Client: Which surface of the target does this antibody Fv cover?

Consultant: Mainly one face of a glutamate-rich helix in a DUF4177 domain-containing protein from Gemmataceae. Every structure and outcome here is a computational prediction, and none comes from an assay.

Client: The target sequence is: MLRYEYKVLTFYPRGLLLGSKLDTDKMEQVLNEWAEEGWRVLSIFTTQQHYSGTRQVVVILERPRSL

The starting Fv, numbered sequentially along each chain, is: VH: EVQLLESGPELVRLGASVKVSCKASGYDFTSSSMYWVKQSHGKSLEWIGYIKLLIDHTSYNQKFKGKATLTVDKSSSTAFMHLNSLTSEDSAVYYCARSNGLLFSSGGDNYWGQGTSVTVSS VL: DIVMTQAAPSVPVTPGESVSISCRSSKSIDDLEGPFYLYWFLQRPGQSPQLLIYRGSNRYSGVPDRFSGSGSGTAFTLRISKVEAEDVGVYYCMQNYMGKSTFGGGTKLDVK

Modelled complex:
């Protein structure tokens, strides 16, 4: 039976008067750097601020335990 | 133009320590990764370990855990490798390398320092 | 650890001829897309290593098209067509599966 370990990454869209914008180029770079270490995306979800839209993008990564 | 300039040759005694530096220029040091490689005379290359600055992650080849310690000074764009408890087996040329294209890159930069010769004498 | 073996320590060649350099891994390093984790480096005399081929068959920037990588499973080949005098040096294969890189022992290309 494989056992897994987990890592949580948080990305913050920049808040502007016209809305939030996520730096997807940097997000991709970060995810690929962790993928080289054996991590893969398990789940993604967002958190909400009351009326401002998305506050955080949360990425759960998983990897088989090597030890 | 990307450059990696390593510190000069070292002649050190058995049991001592040495610190090799690698000064980087010509690119965004904090968004890249620095790798260290050992090449013993007449032998192949061995990865020692690396620091992925973008994600603040350091990893070592199991063979070099306890022998090598990798650090960086972001303000001077300089990477360091510290070797402890030196033996004759540690005599080698040591390279720093900025390597991109290991897994997910389609052809980022791959640059190597000139190498630092470390000679351990009795 | 995955052991990379280059059985030939050197290969003699005459300029203008083609040559193949072999590399074997102790276990398969393929994923669904082939030899994704395989790399080739050249170290010319007195110089630092330089990347030639990444992810099995992709030429690094500035590498002439006379260099090509192929193979799958545990057997890999670097082919050099129309060898030139500047191609002299030691060629290393490397694997980087799960960040645990290992190099082959090297094959010296002895250009006459």
């Amino acid at each position: 039976m494989l056992r897994y370990e987990y890592k949580v990454l948080t990305f913050y869209p920049r808040g502007l008067l016209l809305g939030s914008k996520l730096d997807t180029d940097k997000m991709e770079q970060v995810l690929n750097e962790w993928a080289e270490e054996g991590w893969r995306v398990l789940s993604i979800f967002t958190t909400q601020q009351h009326y401002s839209g998305t506050r955080q993008v949360v990425v759960i990564l998983e990897r088989p335990r090597s030890l | 133009e990307v450059q990696l300039l390593e510190s000069g040759p070292e002649l050190v005694r058995l049991g001592a320590s040495v610190k090799v530096s690698c000064k980087a220029s010509g690119y965004d040091f904090t968004s890249s990764s620095m790798y260290w490689v050992k090449q013993s005379h007449g032998k192949s290359l061995e990865w020692i370990g690396y620091i992925k600055l973008l994600i603040d992650h350091t990893s070592y080849n199991q063979k070099f855990k306890g022998k090598a310690t990798l650090t960086v000074d972001k303000s001077s764009s300089t990477a360091f490798m510290h070797l402890n408890s030196l033996t004759s087996e540690d005599s080698a040329v040591y390279y720093c390398a900025r390597s991109n294209g290991l897994l997910f890159s389609s052809g980022g930069d791959n640059y190597w320092g000139q190498g630092t010769s470390v000679t351990v004498s009795s | 650890d995955i052991v990379m073996t280059q059985a030939a320590p050197s290969v003699p060649v005459t300029p203008g001829e083609s040559v193949s350099i072999s590399c074997r891994s102790s276990k398969s390093i393929d994923d669904l897309e082939g030899p994704f984790y395989l790399y080739w480096f050249l170290q010319r005399p007195g110089q630092s290593p330089q990347l030639l081929i990444y992810r099995g068959s992709n030429r690094y920037s500035g590498v002439p098209d006379r260099f090509s990588g192929s193979g799958s499973g545990t057997a890999f080949t670097l082919r050099i067509s129309k060898v030139e005098a500047e191609d002299v040096g030691v060629y290393y294969c490397m694997q980087n599966y799960m960040g645990k890189s290992t190099f082959g022992g090297g094959t010296k290309l002895d250009v006459k």

How do they meet?

Consultant: In CDR-H2, VH Y50 and H57 hydrogen-bond to target E37, while VH K52 forms salt bridges with target E33, E36 and E37. VH L54 and I55 together cover target Q29, V30, E33 and W34. In CDR-H3, VH L103 and F104 span target N32, A35 and E36. VL M98 meets target G38, just past the helix.

Client: Does VH S31→R / VL E33→P reduce affinity for the target?

Consultant: No, it raises predicted affinity, so this variant becomes the incumbent, the design that further mutations build on. VH S31 in CDR-H1 has no lasting contact, whereas arginine lies against target K26 and makes a backbone hydrogen bond to target Q29. VH L54 gains contacts, though VH K52 loses its salt bridge to target E33. VL position 33 has no stable contact either way, so arginine is the likelier contributor, but neither mutation is isolated.

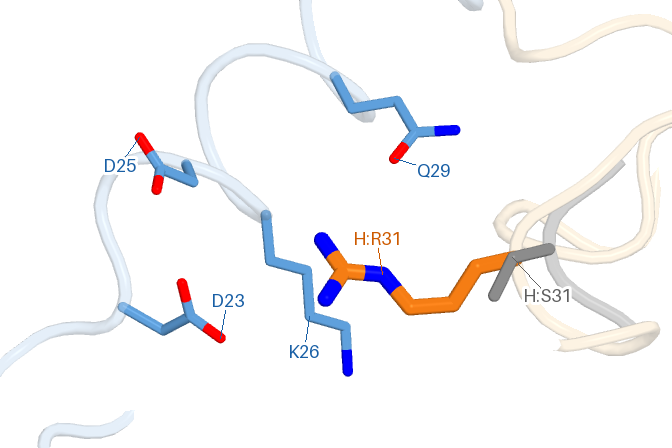
VH S31→R with target D23, D25, K26 and Q29, showing the old side chain in gray, the new in orange and target residues in blue. Each close-up shows one of several predicted models, with close polar atoms joined by dashes; the text counts only contacts that most of the models share.

Client: Might VH L102→F make this a weaker binder?

Consultant: Not weaker, just about equivalent in the predictions, so the incumbent stays. This CDR-H3 leucine rests against target N32, while phenylalanine gives that up and only grazes target E36. The leucine's contact seems dispensable.

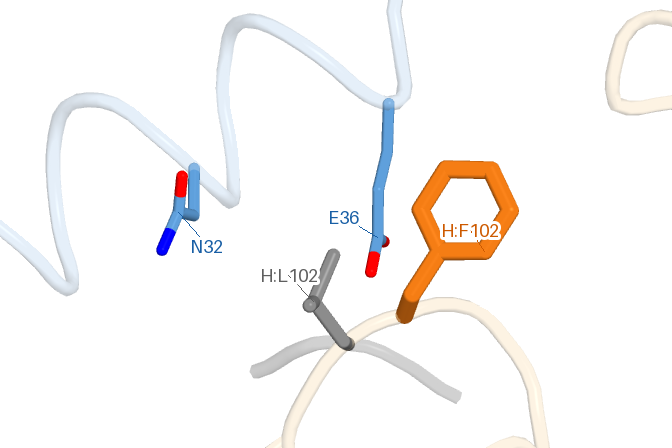
VH L102→F with target N32 and E36.

Client: Does VH L102→N leave binding unchanged?

Consultant: No, predicted binding goes down, and leucine stays. Asparagine still lies against target N32, so the contacts don't explain the drop. Since phenylalanine is tolerated, the position may prefer a hydrophobic side chain.

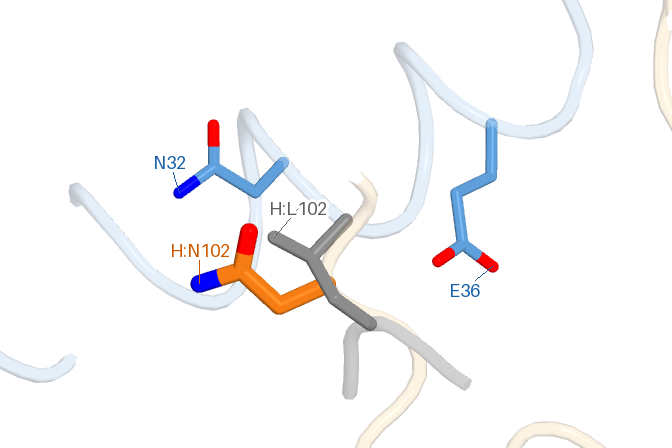
VH L102→N with target N32 and E36.

Client: Should VH L103→F go into the affinity-maturation round?

Consultant: It's optional; predicted binding seems unaffected, and the incumbent keeps leucine. Both residues hydrogen-bond through the backbone to target E36, an interaction that plausibly depends little on the side chain.

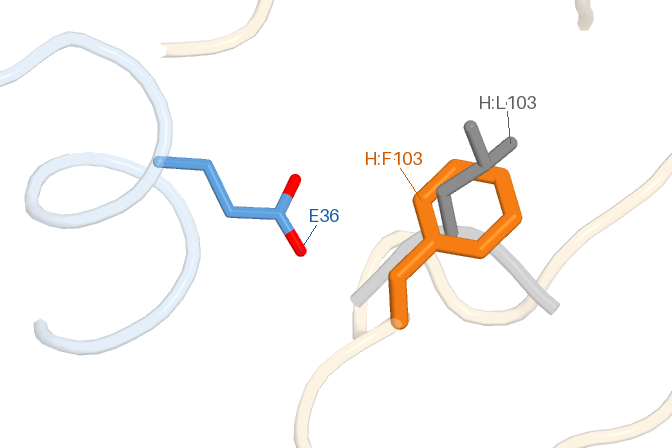
VH L103→F with target E36.

Client: Tell me whether VH L54→K / I55→W binds better or worse than the incumbent.

Consultant: Far worse, as predicted, and it is dropped. The leucine covers target K26, Q29, V30 and E33, and the isoleucine covers target V30, E33 and W34. The variant has no reliable placement. A charge beside target V30 or an oversized ring could spoil this nonpolar patch, but the two can't be separated.

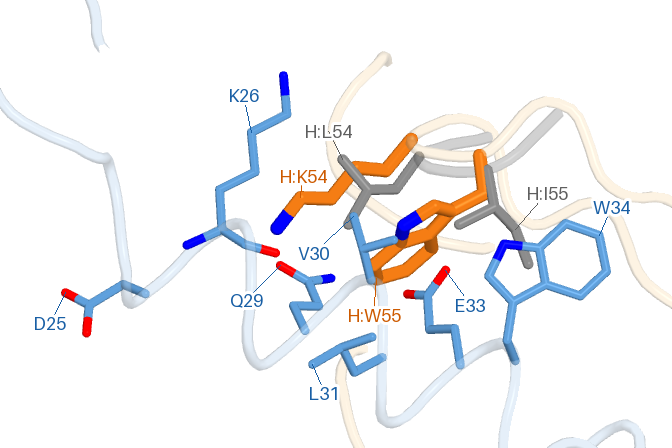
VH L54→K / I55→W laid onto the earlier design's pose, with target D25, K26, Q29, V30, L31, E33 and W34.

Client: Does VH N100→Y reduce affinity?

Consultant: No, computed affinity stays about as it is, and the incumbent stands. The CDR-H3 asparagine only brushes target Q29, and tyrosine finds no lasting partner. VL M98 gains contact with target G38, and VL G99 a backbone hydrogen bond with target E36, without evident benefit.

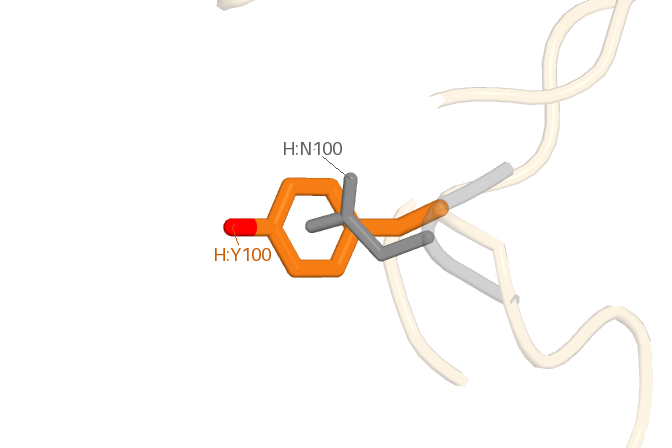
VH N100→Y, with no target residue close enough to draw.

Client: I wonder whether VH Y50→E makes it a weaker binder.

Consultant: Yes, a weaker one in the predictions, so it isn't kept. Tyrosine leans on target E37 and hydrogen-bonds to it. Glutamate instead puts a negative charge beside that carboxylate, probably repelling it. VH K52 also loses its hydrogen bond to the backbone of target E33.

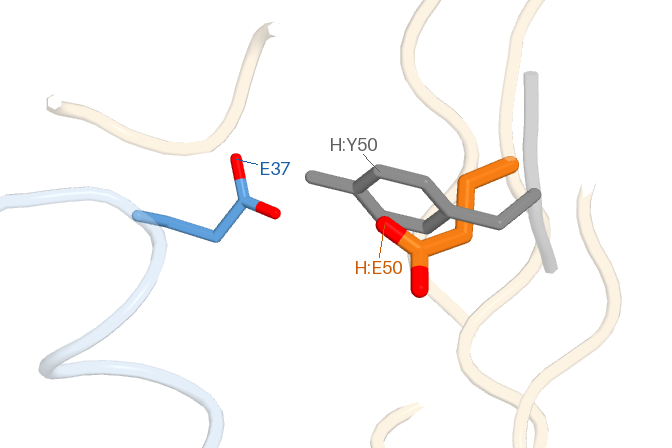
VH Y50→E with target E37.

Client: Is binding unchanged by VH L54→Y?

Consultant: No, predicted binding falls steeply, and leucine remains. Its fit against target K26, Q29, V30 and E33 gives way to a complex that can't be modelled with confidence. Tyrosine's hydroxyl or its shape may be hard to accommodate in this design.

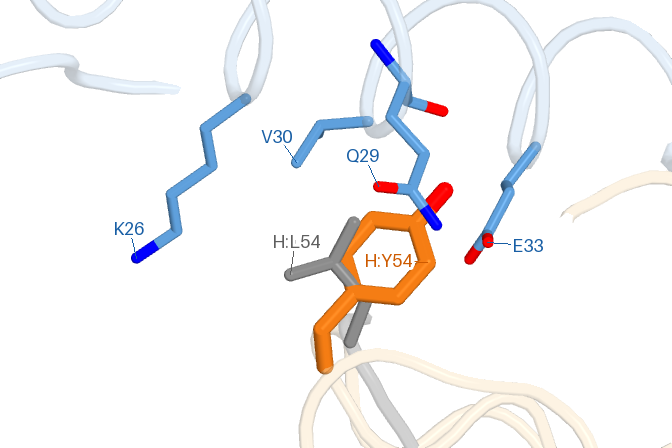
VH L54→Y laid onto the earlier design's pose, with target K26, Q29, V30 and E33.

Client: Should VH Y50→F / L54→F / S59→K / L103→Y go into affinity maturation?

Consultant: No; it is predicted to undermine binding severely. In the incumbent, VH Y50 bonds to target E37, VH S59 skims that glutamate, VH L54 covers the area around target V30, and VH L103 bonds to target E36. The variant yields no trustworthy structure. Removing the hydroxyl of VH Y50 may matter, but no single mutation can be blamed.

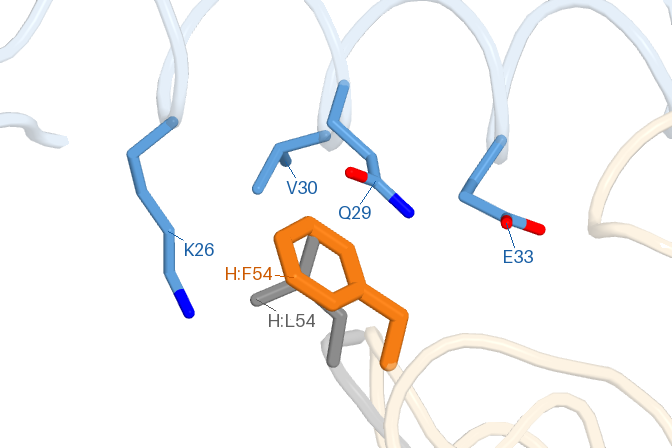
VH L54→F with target K26, Q29, V30 and E33.

Client: Does VH Y50→H leave binding better or worse than the incumbent's?

Consultant: Better, by prediction, and this is the new incumbent. Histidine keeps the hydrogen bond to target E37 without tyrosine's close packing. VH K52 now lies against that glutamate and regains its salt bridge with target E33, and VL L32 meets target P64. However, VH R31 loses its bond to target Q29, and VH L54 its contact with target E33. The smaller ring may let its neighbours settle more favorably.

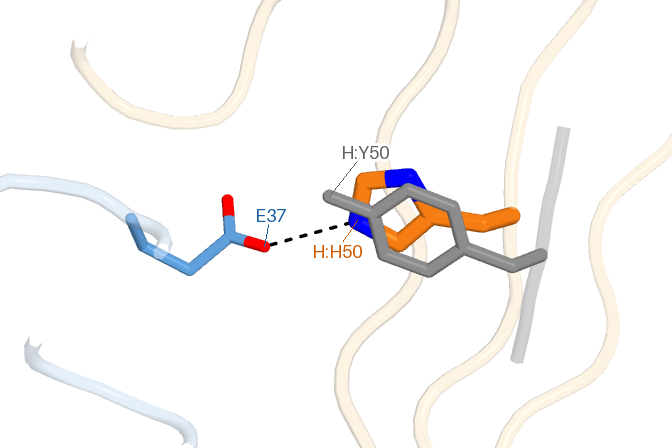
VH Y50→H with target E37.

Client: Does VH I55→E / L102→E reduce affinity?

Consultant: Yes, it greatly reduces expected affinity and is discarded. The isoleucine sits against target V30, E33 and W34, while the leucine just brushes target N32. With both glutamates, no dependable pose emerges. Trading hydrophobic side chains for negative charges beside an acidic helix is a likely cause.

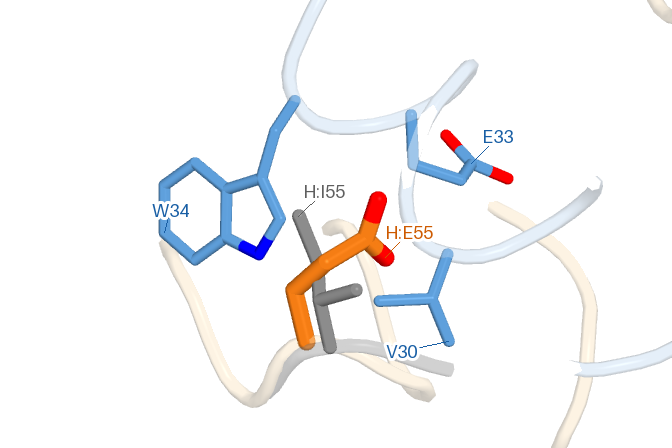
VH I55→E laid onto the earlier design's pose, with target V30, E33 and W34.

Client: Might VH L54→F / N100→D / N110→H, together with VL M98→Q, make a weaker binder?

Consultant: Not weaker; it is predicted to be stronger, in fact, and all four mutations enter the incumbent. VH L54 touches target Q29 and V30, and phenylalanine extends that to target K26 and E33. In CDR-L3, VL Q98 keeps methionine's contacts with target G38 and R63, adding a hydrogen bond to the backbone of target P64.

VH D100 loses asparagine's faint touch on target Q29, and VH position 110 has no stable contact either way. VH R31 regains its bond to target Q29 but leaves target K26, while VH K52 loses contacts with target E33. The broad ring and the new amide are plausible contributors, though neither is isolated.

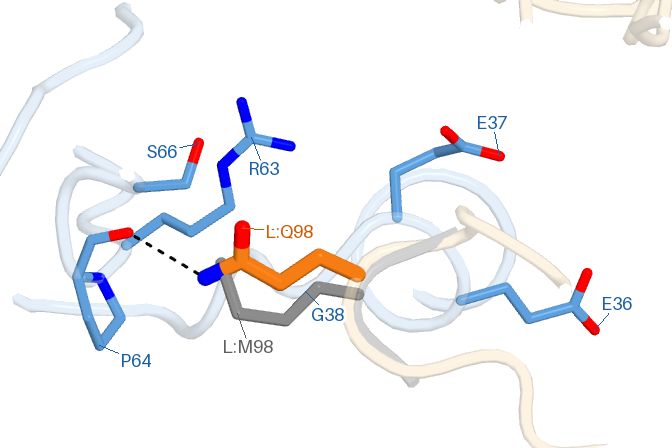
VL M98→Q with target E36, E37, G38, R63, P64 and S66.

Client: Does VH I55→Y leave binding unchanged?

Consultant: No, modelled binding drops sharply, so isoleucine stays. It nestles against target V30, E33 and W34, whereas the tyrosine variant can't be placed reliably. That spot probably suits a compact aliphatic side chain better than a long ring with a polar tip.

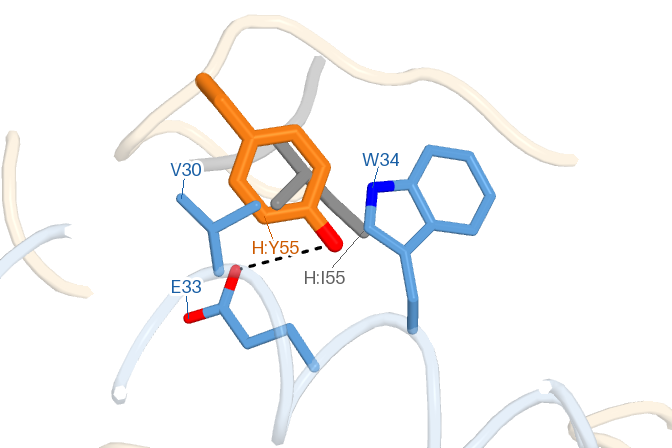
VH I55→Y with target V30, E33 and W34.

Client: Does VH H50→Y / I55→V / S59→G / L103→Y belong in the maturation round?

Consultant: No; it seems to undermine predicted binding badly. VH Y50 still bonds to target E37, and valine keeps isoleucine's partners. Glycine loses serine's glancing contact with target E37, while VH Y103 reaches target A35 as well as E36. Elsewhere, VH F104 leaves target E36, and VL Q98 leaves target G38 and R63. Other contacts form, including a salt bridge from VH K52 to target E33, so the size of the drop isn't well explained.

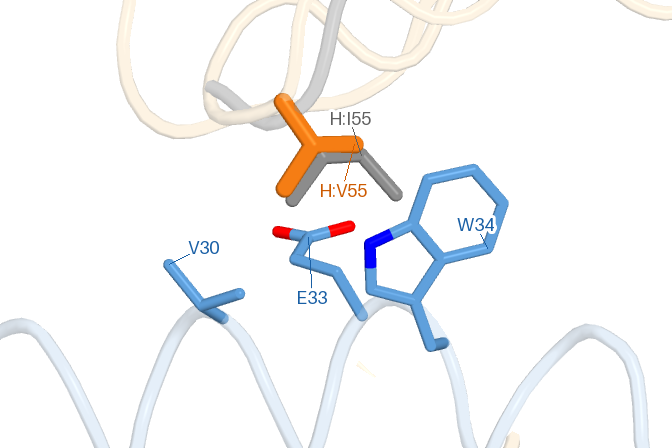
VH I55→V with target V30, E33 and W34.

Client: Tell me whether VH G101→R with VL N96→L / Y97→K / Q98→H binds better or worse than the incumbent.

Consultant: Worse, in the predictions, so none carries forward. VH G101 grazes target E36, and arginine merely grazes target Q29 too. VL positions 96 and 97 lose their faint contacts with target E36 and P64, respectively. VL H98 retains target G38 but loses target R63 and the hydrogen bond to P64. That may be the main cost, though the other mutations could contribute.

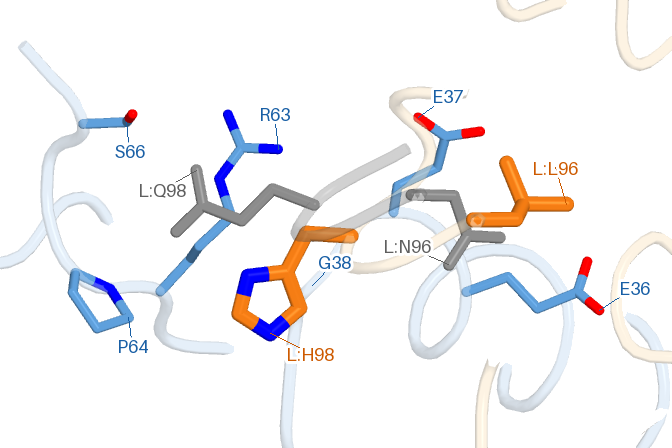
VL N96→L / Q98→H with target E36, E37, G38, R63, P64 and S66.

Client: Does VH R31→H reduce affinity?

Consultant: No, predicted affinity is about the same, and arginine stays. Histidine keeps the backbone hydrogen bond to target Q29 but lacks arginine's additional bond to it, which suggests that the long, charged side chain isn't essential.

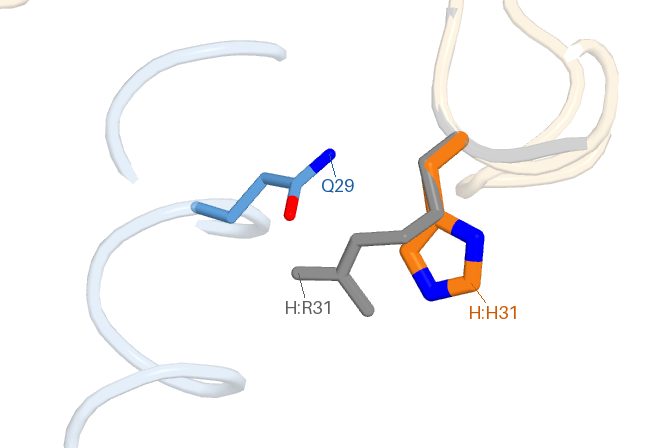
VH R31→H with target Q29.

Client: Would VH F54→H / S59→T make this a weaker binder?

Consultant: Yes, a far weaker one as modelled, and the incumbent holds. Histidine hydrogen-bonds to target Q29 and E33 but gives up phenylalanine's contacts with target K26 and V30. Threonine turns serine's slight touch on target E37 into a hydrogen bond, while VH H57 loses its own bond there and VH R31 loses one to target Q29. The new polar bonds apparently don't repay these losses, although neither mutation is isolated.

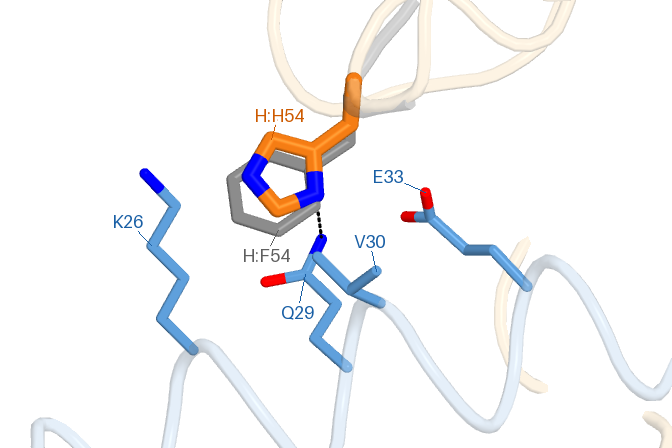
VH F54→H with target K26, Q29, V30 and E33.

Client: Which design is best overall?

Consultant: The one carrying VH S31→R / Y50→H / L54→F / N100→D / N110→H and VL E33→P / M98→Q. It is predicted to bind far better than the start, with a confidently modelled interface.

Its sequence is: VH: EVQLLESGPELVRLGASVKVSCKASGYDFTRSSMYWVKQSHGKSLEWIGHIKLFIDHTSYNQKFKGKATLTVDKSSSTAFMHLNSLTSEDSAVYYCARSDGLLFSSGGDHYWGQGTSVTVSS VL: DIVMTQAAPSVPVTPGESVSISCRSSKSIDDLPGPFYLYWFLQRPGQSPQLLIYRGSNRYSGVPDRFSGSGSGTAFTLRISKVEAEDVGVYYCMQNYQGKSTFGGGTKLDVK

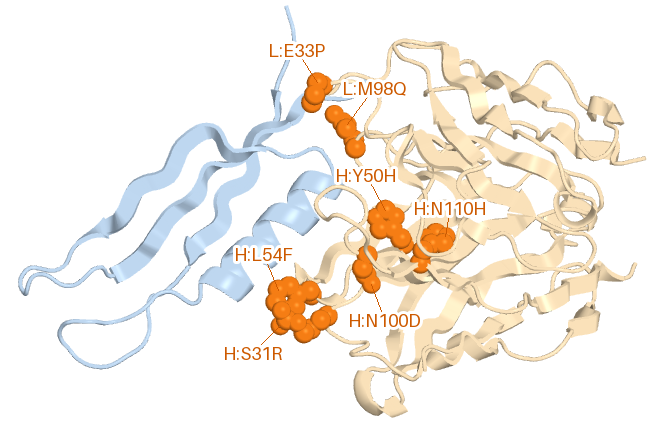
The final complex, with the target in pale blue, the binder in pale orange and side chains that differ from the start as orange spheres.

Client: What does this target want from a binder?

Consultant: The predictions favor a hydrophobic centre over target V30 and W34, with phenylalanine or leucine at VH 54 and isoleucine at VH 55. Beside it, they favor hydrogen-bond donors and positive charge for target E36 and E37, supplied by VH H50, K52 and H57. Histidine does better than tyrosine at VH 50.

At the edges, the favored design has a backbone bond from VH 31 to target Q29, nonpolar VH L103 and F104 along the helix, and VL Q98 bonding to the backbone of target P64. VH 31, 100 and 103 tolerate some variation.

The predictions argue against glutamate facing the acidic helix, asparagine at VH 102, and tyrosine at VH 54 or 55. Every variant that puts a polar group at VH 54 or replaces VH I55 fares far worse, though most carry other mutations too.